Engineer: What is the starting design, and how does it sit on the target?

Analyst: It is a nanobody against a phage head closure protein from Bacteroides. Every structure and binding effect here is computed, and none is measured.

Engineer: The target sequence is: MQAGQLKDIIEFEKRELITNEFNEQMIEYHKCLTTKAQVEYSSGSRAIENNEMVVNYSPTFNIRYYHNINETMRIKFNNQYYRIVSIQPFKQYQYKRIITELINE

The starting binder, numbered sequentially rather than by an antibody scheme, is: QVQLQESGGGLVQAGGSLRLSCVASGRISDEDSMVWFRQAPGKERKFVAAISHGETTYAESVKGRFTISRDNAKNTVHLQMNSLKPEDTAVYYCHSDLLSDLGDYWGKGTQVTVSS

Structure prediction before any mutation:
Amino acid sequence: MQAGQLKDIIEFEKRELITNEFNEQMIEYHKCLTTKAQVEYSSGSRAIENNEMVVNYSPTFNIRYYHNINETMRIKFNNQYYRIVSIQPFKQYQYKRIITELINE
Amino acid sequence: QVQLQESGGGLVQAGGSLRLSCVASGRISDEDSMVWFRQAPGKERKFVAAISHGETTYAESVKGRFTISRDNAKNTVHLQMNSLKPEDTAVYYCHSDLLSDLGDYWGKGTQVTVSS
Repeated sequence: MQAGQLKDIIEFEKRELITNEFNEQMIEYHKCLTTKAQVEYSSGSRAIENNEMVVNYSPTFNIRYYHNINETMRIKFNNQYYRIVSIQPFKQYQYKRIITELINE
Repeated sequence: QVQLQESGGGLVQAGGSLRLSCVASGRISDEDSMVWFRQAPGKERKFVAAISHGETTYAESVKGRFTISRDNAKNTVHLQMNSLKPEDTAVYYCHSDLLSDLGDYWGKGTQVTVSS
């Protein structure tokens, strides 16, 4: 197992439904894993919103295959949060490739 | 740098149990991943179990029989192996994937032999 290409640190957070003291259901996120990752930016998309050009980047994170993660979790990286779109085997099942979307709203 | 040393291997009959230990020479945190791998003769090294931030993961072939645990005060990770089968015969390696220095550390391995 080679860690030399995993040069960034990312955090995974689990989603948990809770009921607050006012009997309202809320979503809380709790850190459940900190690990190394290779971050790849395959391409950015460009869109026009409110007559301004907006560049959206959808990073892919590659992590060790033995981490128990799922698509209901989110990733924190560089003080930004990313929704997990899909998790795919990568490099003969030595890694997991995680396709994400930025959560910016 | 971290040095890892495994112990607890040996010869055991099928159905028996062994407890492997891996002691780290440097401080490890509960956020660092500690992993057991094994390598049977003539085969590639395969994942057995991992513990990171209190989450445990097991290879399907060992679920329900093996338990990984961590004692951070002693810088030690254990692999409790129950209901051993001849197919579990391998050299077992301790592996640490440290966040602090991005290092990738391996022990020298301990032999486990399960006789029929």

Which residues meet?

Analyst: Binder V35, F37, F47 and A50 gather around the target's loop residue Y66. CDR3 lies along target T34 to K36, with binder D97 and D104 pairing with target R64. Binder E31 and E55 form salt bridges with target K31 and K14, respectively.

Engineer: The first step is E to W at position 55, in CDR2. Does it bind more tightly or more loosely?

Analyst: Neither; it is predicted to bind about as well, so the start remains the template. The salt bridge to target K14 gives way to packing on target K14, C32 and M73. Binder H53 leaves target C32, and binder G103 loses its backbone hydrogen bond to target K36. Gains and losses may cancel.

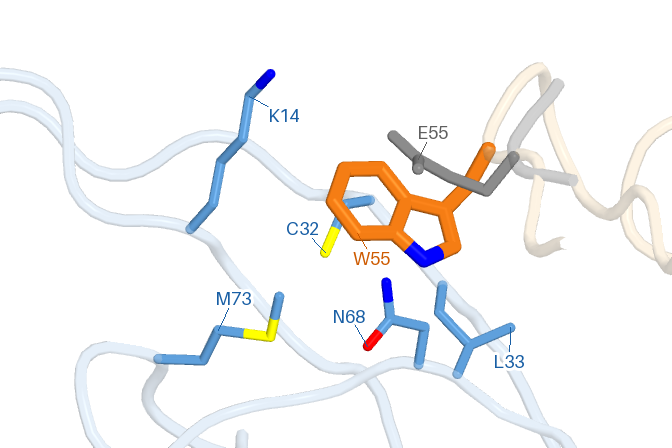
E to W at position 55 with target K14, C32, L33, N68 and M73; close-ups show old side chains gray, new ones orange and target residues blue. Here and below, any dashes link polar atoms that lie close in one sampled model; the text goes by what most predictions agree on, which may be fewer bonds.

Engineer: Does S to T at position 52, in CDR2, lose or gain affinity?

Analyst: It gains predicted affinity and becomes the template. Serine only grazes target L33 and T34, while threonine packs on L33, plausibly through its extra methyl. Binder S33 and D97 also pick up contacts with target Y66, though some packing on target C32 and K36 goes.

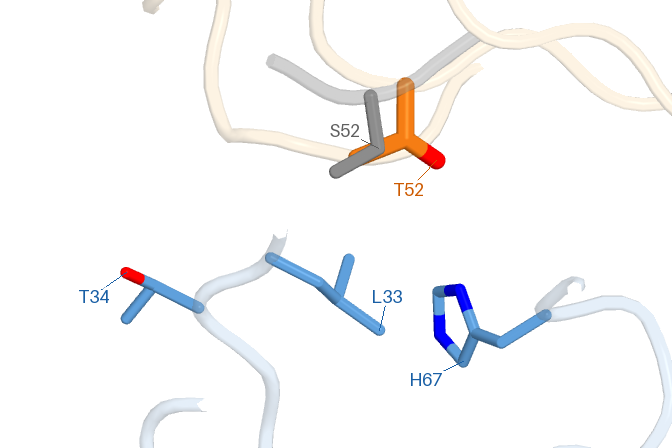
S to T at position 52 with target L33, T34 and H67.

Engineer: Should I expect a boost from H to Y at position 95 with D to E at 97, both in CDR3?

Analyst: Yes, a boost is predicted, and both are carried forward. Y95, like the histidine, only brushes the target. The longer E97 keeps the hydrogen bond to target Y66 and packs on target K36, but gives up the salt bridges to K36 and R64. Binder D104 switches from R64 to K36. These contacts don't clearly explain the gain, and neither change can take sole credit.

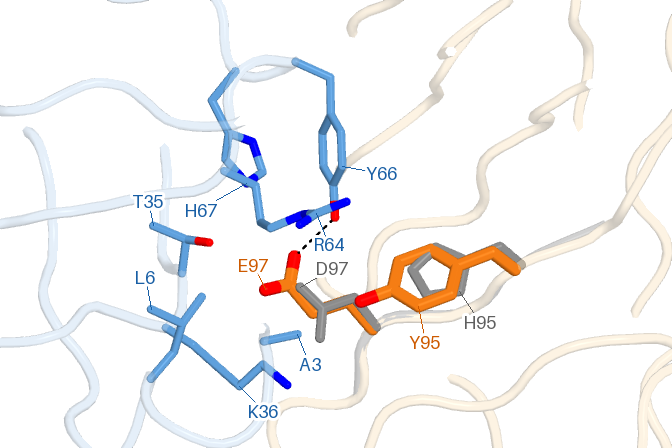
D to E at position 97 and H to Y at 95 with target K36, R64, Y66 and H67.

Engineer: Next come E to S at position 31 and V to I at 35, in CDR1, with L to N at 98 and D to L at 104, in CDR3. Worse or better?

Analyst: Far worse in the prediction, with no reliable placement on the target. The template stays. Losing E31 and D104 removes the acids paired with target K31 and K36, and position 35 adds bulk beside target Y66. Any of these could contribute.

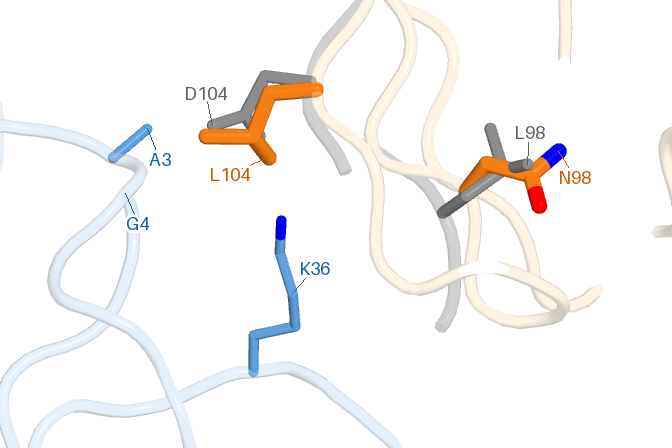
D to L at position 104 and L to N at 98, overlaid on the template's pose, with target A3, G4 and K36.

Engineer: Does T to N at position 57, in CDR2, with G to S at 103, in CDR3, retain, exceed or fall short of the template's binding?

Analyst: It is predicted to fall short, so neither is kept. N57 preserves the hydrogen bond to the backbone of target Y66 and adds packing on target N68. S103 loses glycine's backbone bond to target K36. The loop may need glycine's flexibility, but the pair doesn't isolate that.

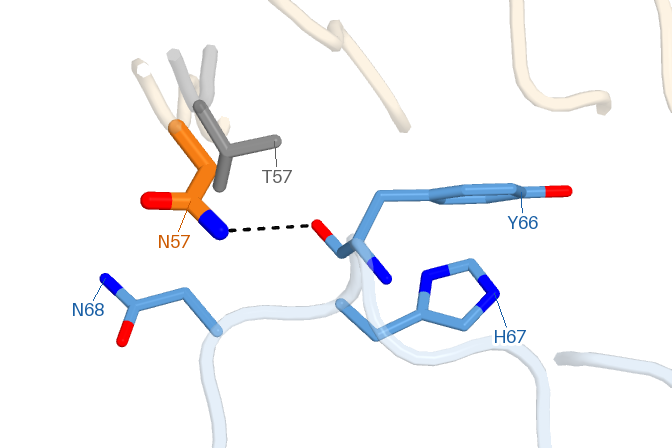
T to N at position 57 with target Y66, H67 and N68.

Engineer: What about E to W at position 55 on the current template: tighter or looser?

Analyst: Looser, as modelled, and it is dropped. Here glutamate hardly reaches target N68, while tryptophan packs on target C32, N68 and M73. Binder G103 again loses its bond to target K36, so fitting the large ring may cost contact elsewhere.

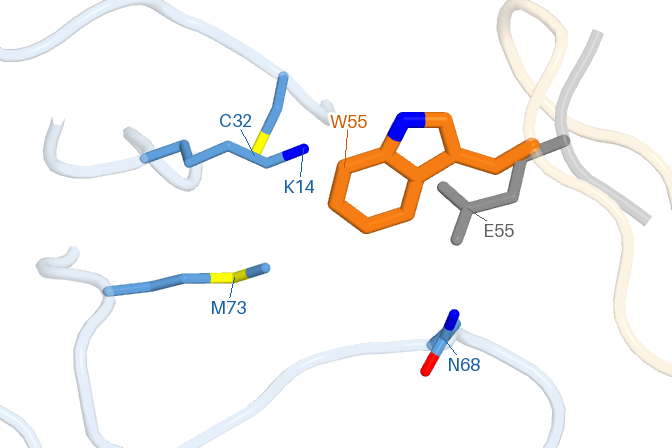
E to W at position 55 with target K14, C32, N68 and M73.

Engineer: Does L to N at position 99, in CDR3, gain or lose affinity?

Analyst: It loses a great deal of predicted affinity, so leucine stays. Leucine packs on target T34 and T35. Asparagine keeps to T34 and bonds to its backbone, while binder L102 leaves target K7 and G103 loses its bond. New framework bonds to target Q94 suggest a shifted pose. The nonpolar side chain probably helps seat CDR3.

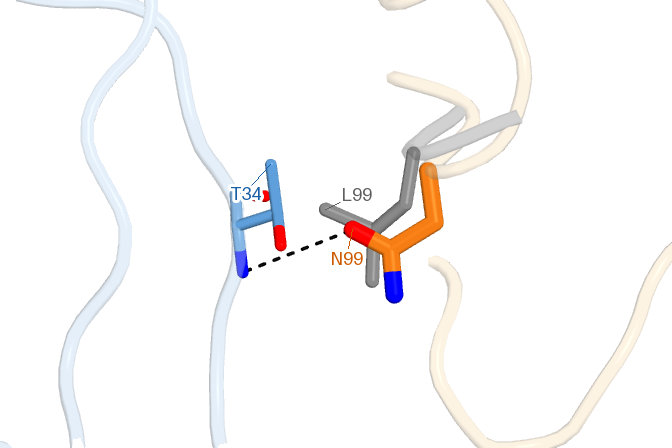
L to N at position 99 with target T34, the template overlaid on the variant's pose.

Engineer: Should I expect a boost from S to W at position 33, in CDR1, with T to M at 52, T to L at 57 and E to L at 97?

Analyst: No, expect a steep decline, with no dependable pose, and the template stands. In the template, binder S33, T57 and E97 all touch target Y66, and T52 touches target H67. Adding bulk while removing hydrogen-bonding side chains may overcrowd that loop.

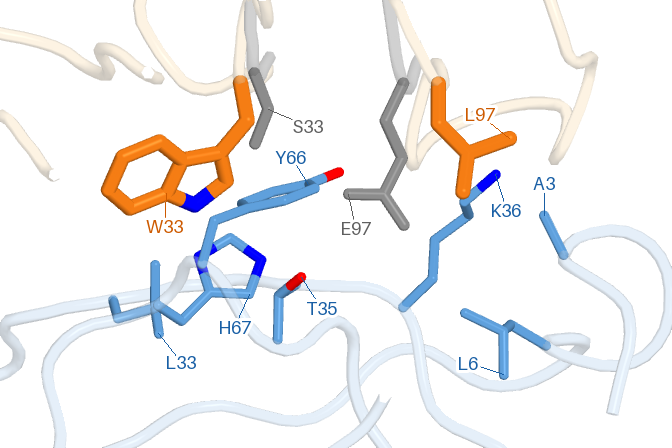
E to L at position 97 and S to W at 33, overlaid on the template's pose, with target L33, K36, Y66 and H67.

Engineer: Take S to K at position 33, E to S at 97, L to F at 102 and D to S at 104. Worse or better?

Analyst: Far worse, by prediction, and again no trustworthy pose emerges, so nothing is kept. Both CDR3 acids beside target K36 disappear while a lysine arrives, which may suit this basic patch poorly. The leucine on target K7, I9 and K36 also changes, so the cause is unresolved.

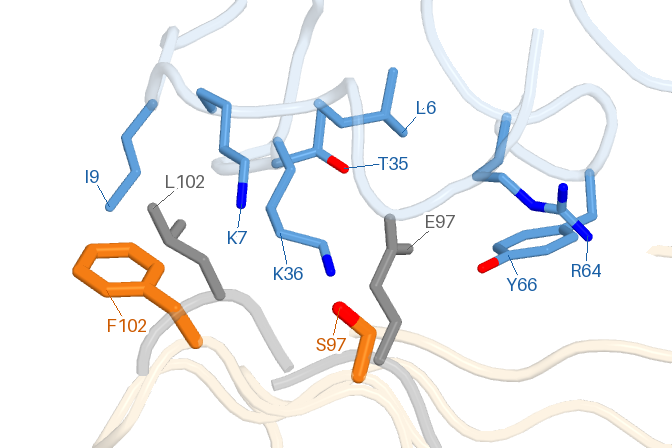
L to F at position 102 and E to S at 97, overlaid on the template's pose, with target K7, I9, K36, R64 and Y66.

Engineer: Does L to V at position 98 retain, exceed or fall short of the template's binding?

Analyst: It exceeds it in the prediction and becomes the template. Both residues make only glancing contact with target K36, but neighbouring binder E97 gains a hydrogen bond to target T35. The branched valine may help shape the loop, an indirect effect the contacts cannot establish.

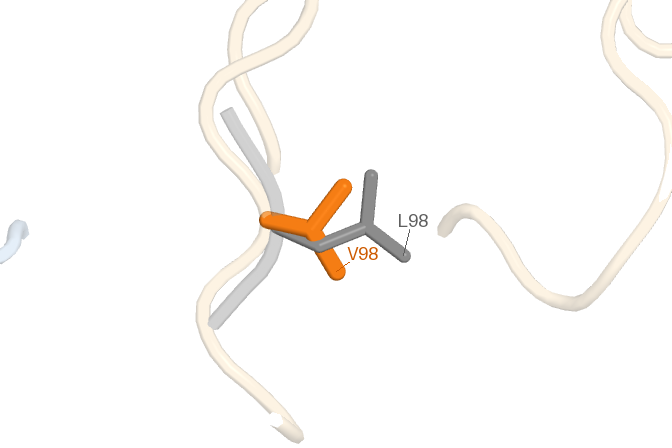
L to V at position 98, with no target residue near enough to draw.

Engineer: With Y to E at position 95 and L to Y at 102, is binding tighter or looser?

Analyst: Much looser, as computed, and both are discarded. E95 trades packing on target Y66 for a salt bridge to target R64. Y102 keeps target I9 and K36 but leaves K7. Binder D104 swings from K36 to R64, and E97 loses a hydrogen bond to target H67. Pairing with R64 apparently doesn't compensate.

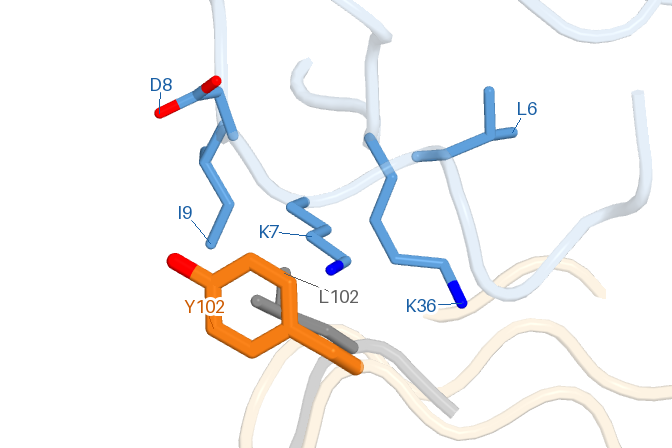
L to Y at position 102 with target K7, I9 and K36.

Engineer: Now V to S at position 35, A to S at 50, E to I at 55 and V to I at 98. A gain or a loss?

Analyst: A large predicted loss, leaving the template unchanged. Neither serine keeps the packing on target Y66. I55 swaps a hydrogen bond to target N68 for packing on target C32, and I98 has no lasting contact. Removing nonpolar cover from the Y66 ring is a plausible cause, though not isolated.

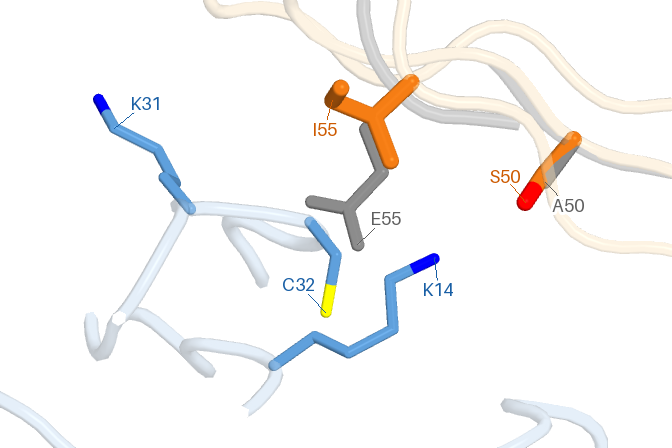
E to I at position 55 and A to S at 50 with target K14, K31 and C32, the template overlaid on the variant's pose.

Engineer: Should I expect a boost from S to R at position 33 with Y to F at 95?

Analyst: No, expect a large decline; neither goes forward. R33 packs on target Y66 and H67 and bonds to H67, while F95 moves from Y66 to target R64. Binder A50 and T57 lose Y66, and E97 loses its bond to H67. The long arginine may displace these partners, though the missing hydroxyl could matter too.

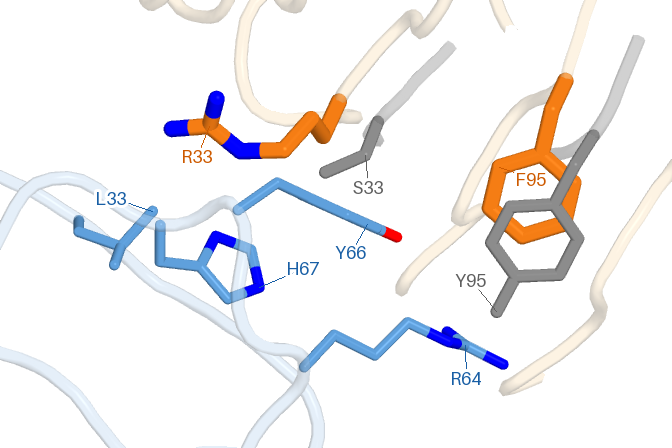
S to R at position 33 and Y to F at 95 with target L33, R64, Y66 and H67.

Engineer: In CDR2, take A to V at position 50, H to G at 53, E to W at 55 and T to N at 57. Worse or better?

Analyst: Better, the prediction says, and this becomes the template. V50 keeps the packing on target Y66, and G53, like histidine, makes no stable contact. W55 spreads over target K14, C32, L33, N68 and M73 and bonds to the N68 backbone. N57 holds the Y66 backbone and packs on N68. Binder G103 keeps its bond this time. Tryptophan alone doesn't help in earlier templates, so its neighbours may let it settle, but the credit belongs to the group.

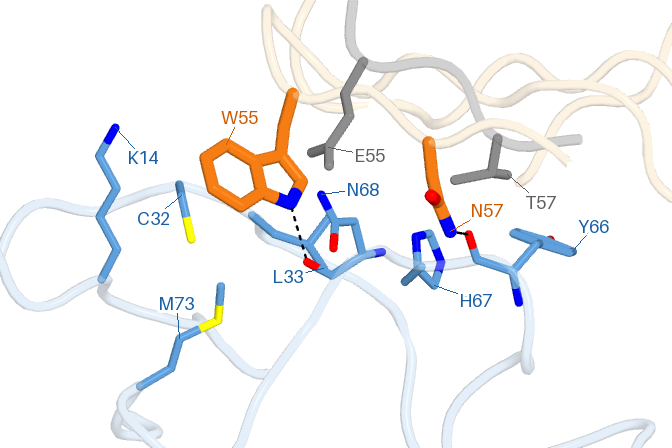
E to W at position 55 and T to N at 57 with target K14, C32, L33, Y66, N68 and M73.

Engineer: Does T to D at position 52 retain, exceed or fall short of that binding?

Analyst: It is expected to fall short, so threonine stays. Aspartate still touches target L33 and adds a hydrogen bond to target H67, but binder W55 loses L33 and its bond to target N68. A charge beside this nonpolar contact may unsettle the tryptophan.

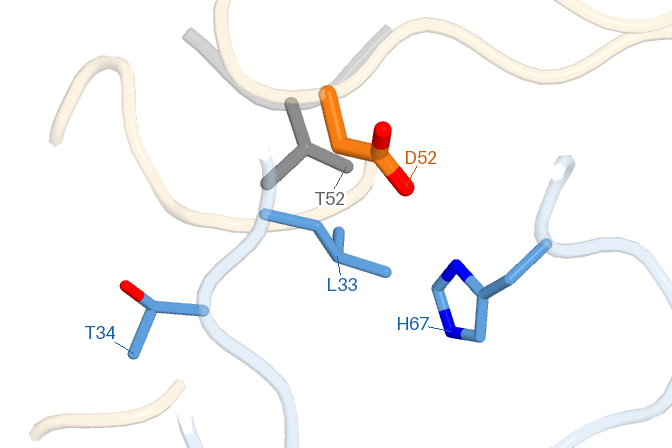
T to D at position 52 with target L33, T34 and H67.

Engineer: Is L to R at position 102 tighter or looser?

Analyst: Neither; modelled binding is about the same, and the template keeps leucine. Arginine preserves the contacts with target K7, I9 and K36, presumably through its long carbon chain. It adds a bond to the K7 backbone, while binder E97 loses packing on target Y66.

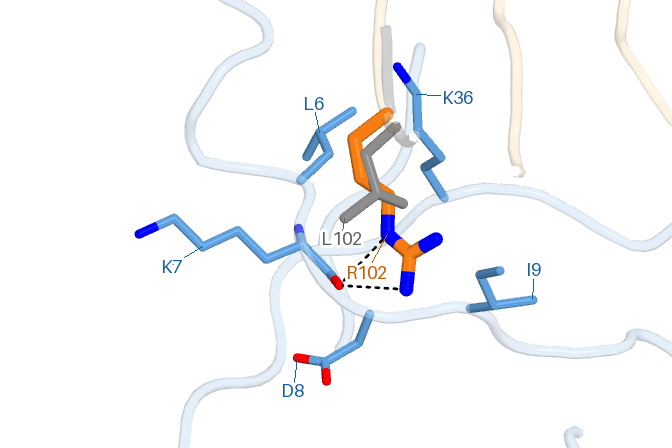
L to R at position 102 with target K7, I9 and K36.

Engineer: Does N to Y at position 57 lose or gain affinity?

Analyst: It loses predicted affinity and is set aside. Tyrosine packs on target Y66 and N68 but gives up the hydrogen bond to the Y66 backbone. Binder W55 loses target L33 and N68, bonding to the backbone of target C32 instead. The neighbouring rings may compete for room.

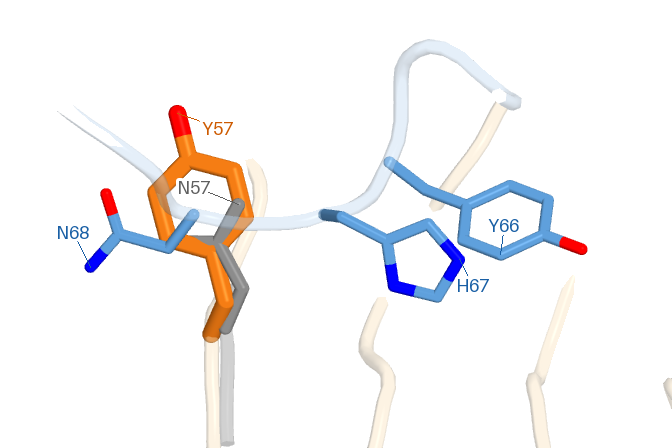
N to Y at position 57 with target Y66, H67 and N68.

Engineer: Which design comes out best overall?

Analyst: The one from step 14, with a confidently modelled interface and far better predicted binding than the start. It carries V50, T52, G53, W55, N57, Y95, E97 and V98: QVQLQESGGGLVQAGGSLRLSCVASGRISDEDSMVWFRQAPGKERKFVAVITGGWTNYAESVKGRFTISRDNAKNTVHLQMNSLKPEDTAVYYCYSEVLSDLGDYWGKGTQVTVSS

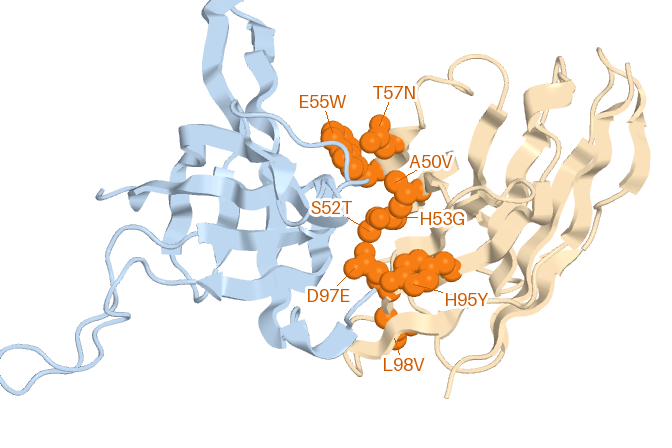
The final complex, with the target pale blue, the binder pale orange and side chains that differ from the start as orange spheres.

Engineer: What does this target want from a binder?

Analyst: The predictions favor nonpolar and aromatic cover for target Y66, from binder V35, F37, F47, V50 and Y95. They also favor hydrogen bonds to that loop, from a compact polar residue at binder 57 and glutamate at 97. In CDR2, threonine at 52 suits target L33, while tryptophan at 55, over target C32 and M73, is favored only alongside its changed neighbours.

Along the target's strands, they favor binder L99 on T34 and T35, supported by V98. Leucine or arginine at binder 102 lies across target I9, and binder 102 and G103 make backbone bonds to target K36. The best design also keeps binder E31 and D104 paired with target K31 and K36.

Avoid asparagine at binder 99, aspartate at 52 and tyrosine at 57. Large residues at binder 33, serines at 35 and 50, and loss of the CDR3 acids also look risky, though that evidence comes only from combined changes. An added hydrogen bond or salt bridge is not predicted to pay when the surrounding packing is lost.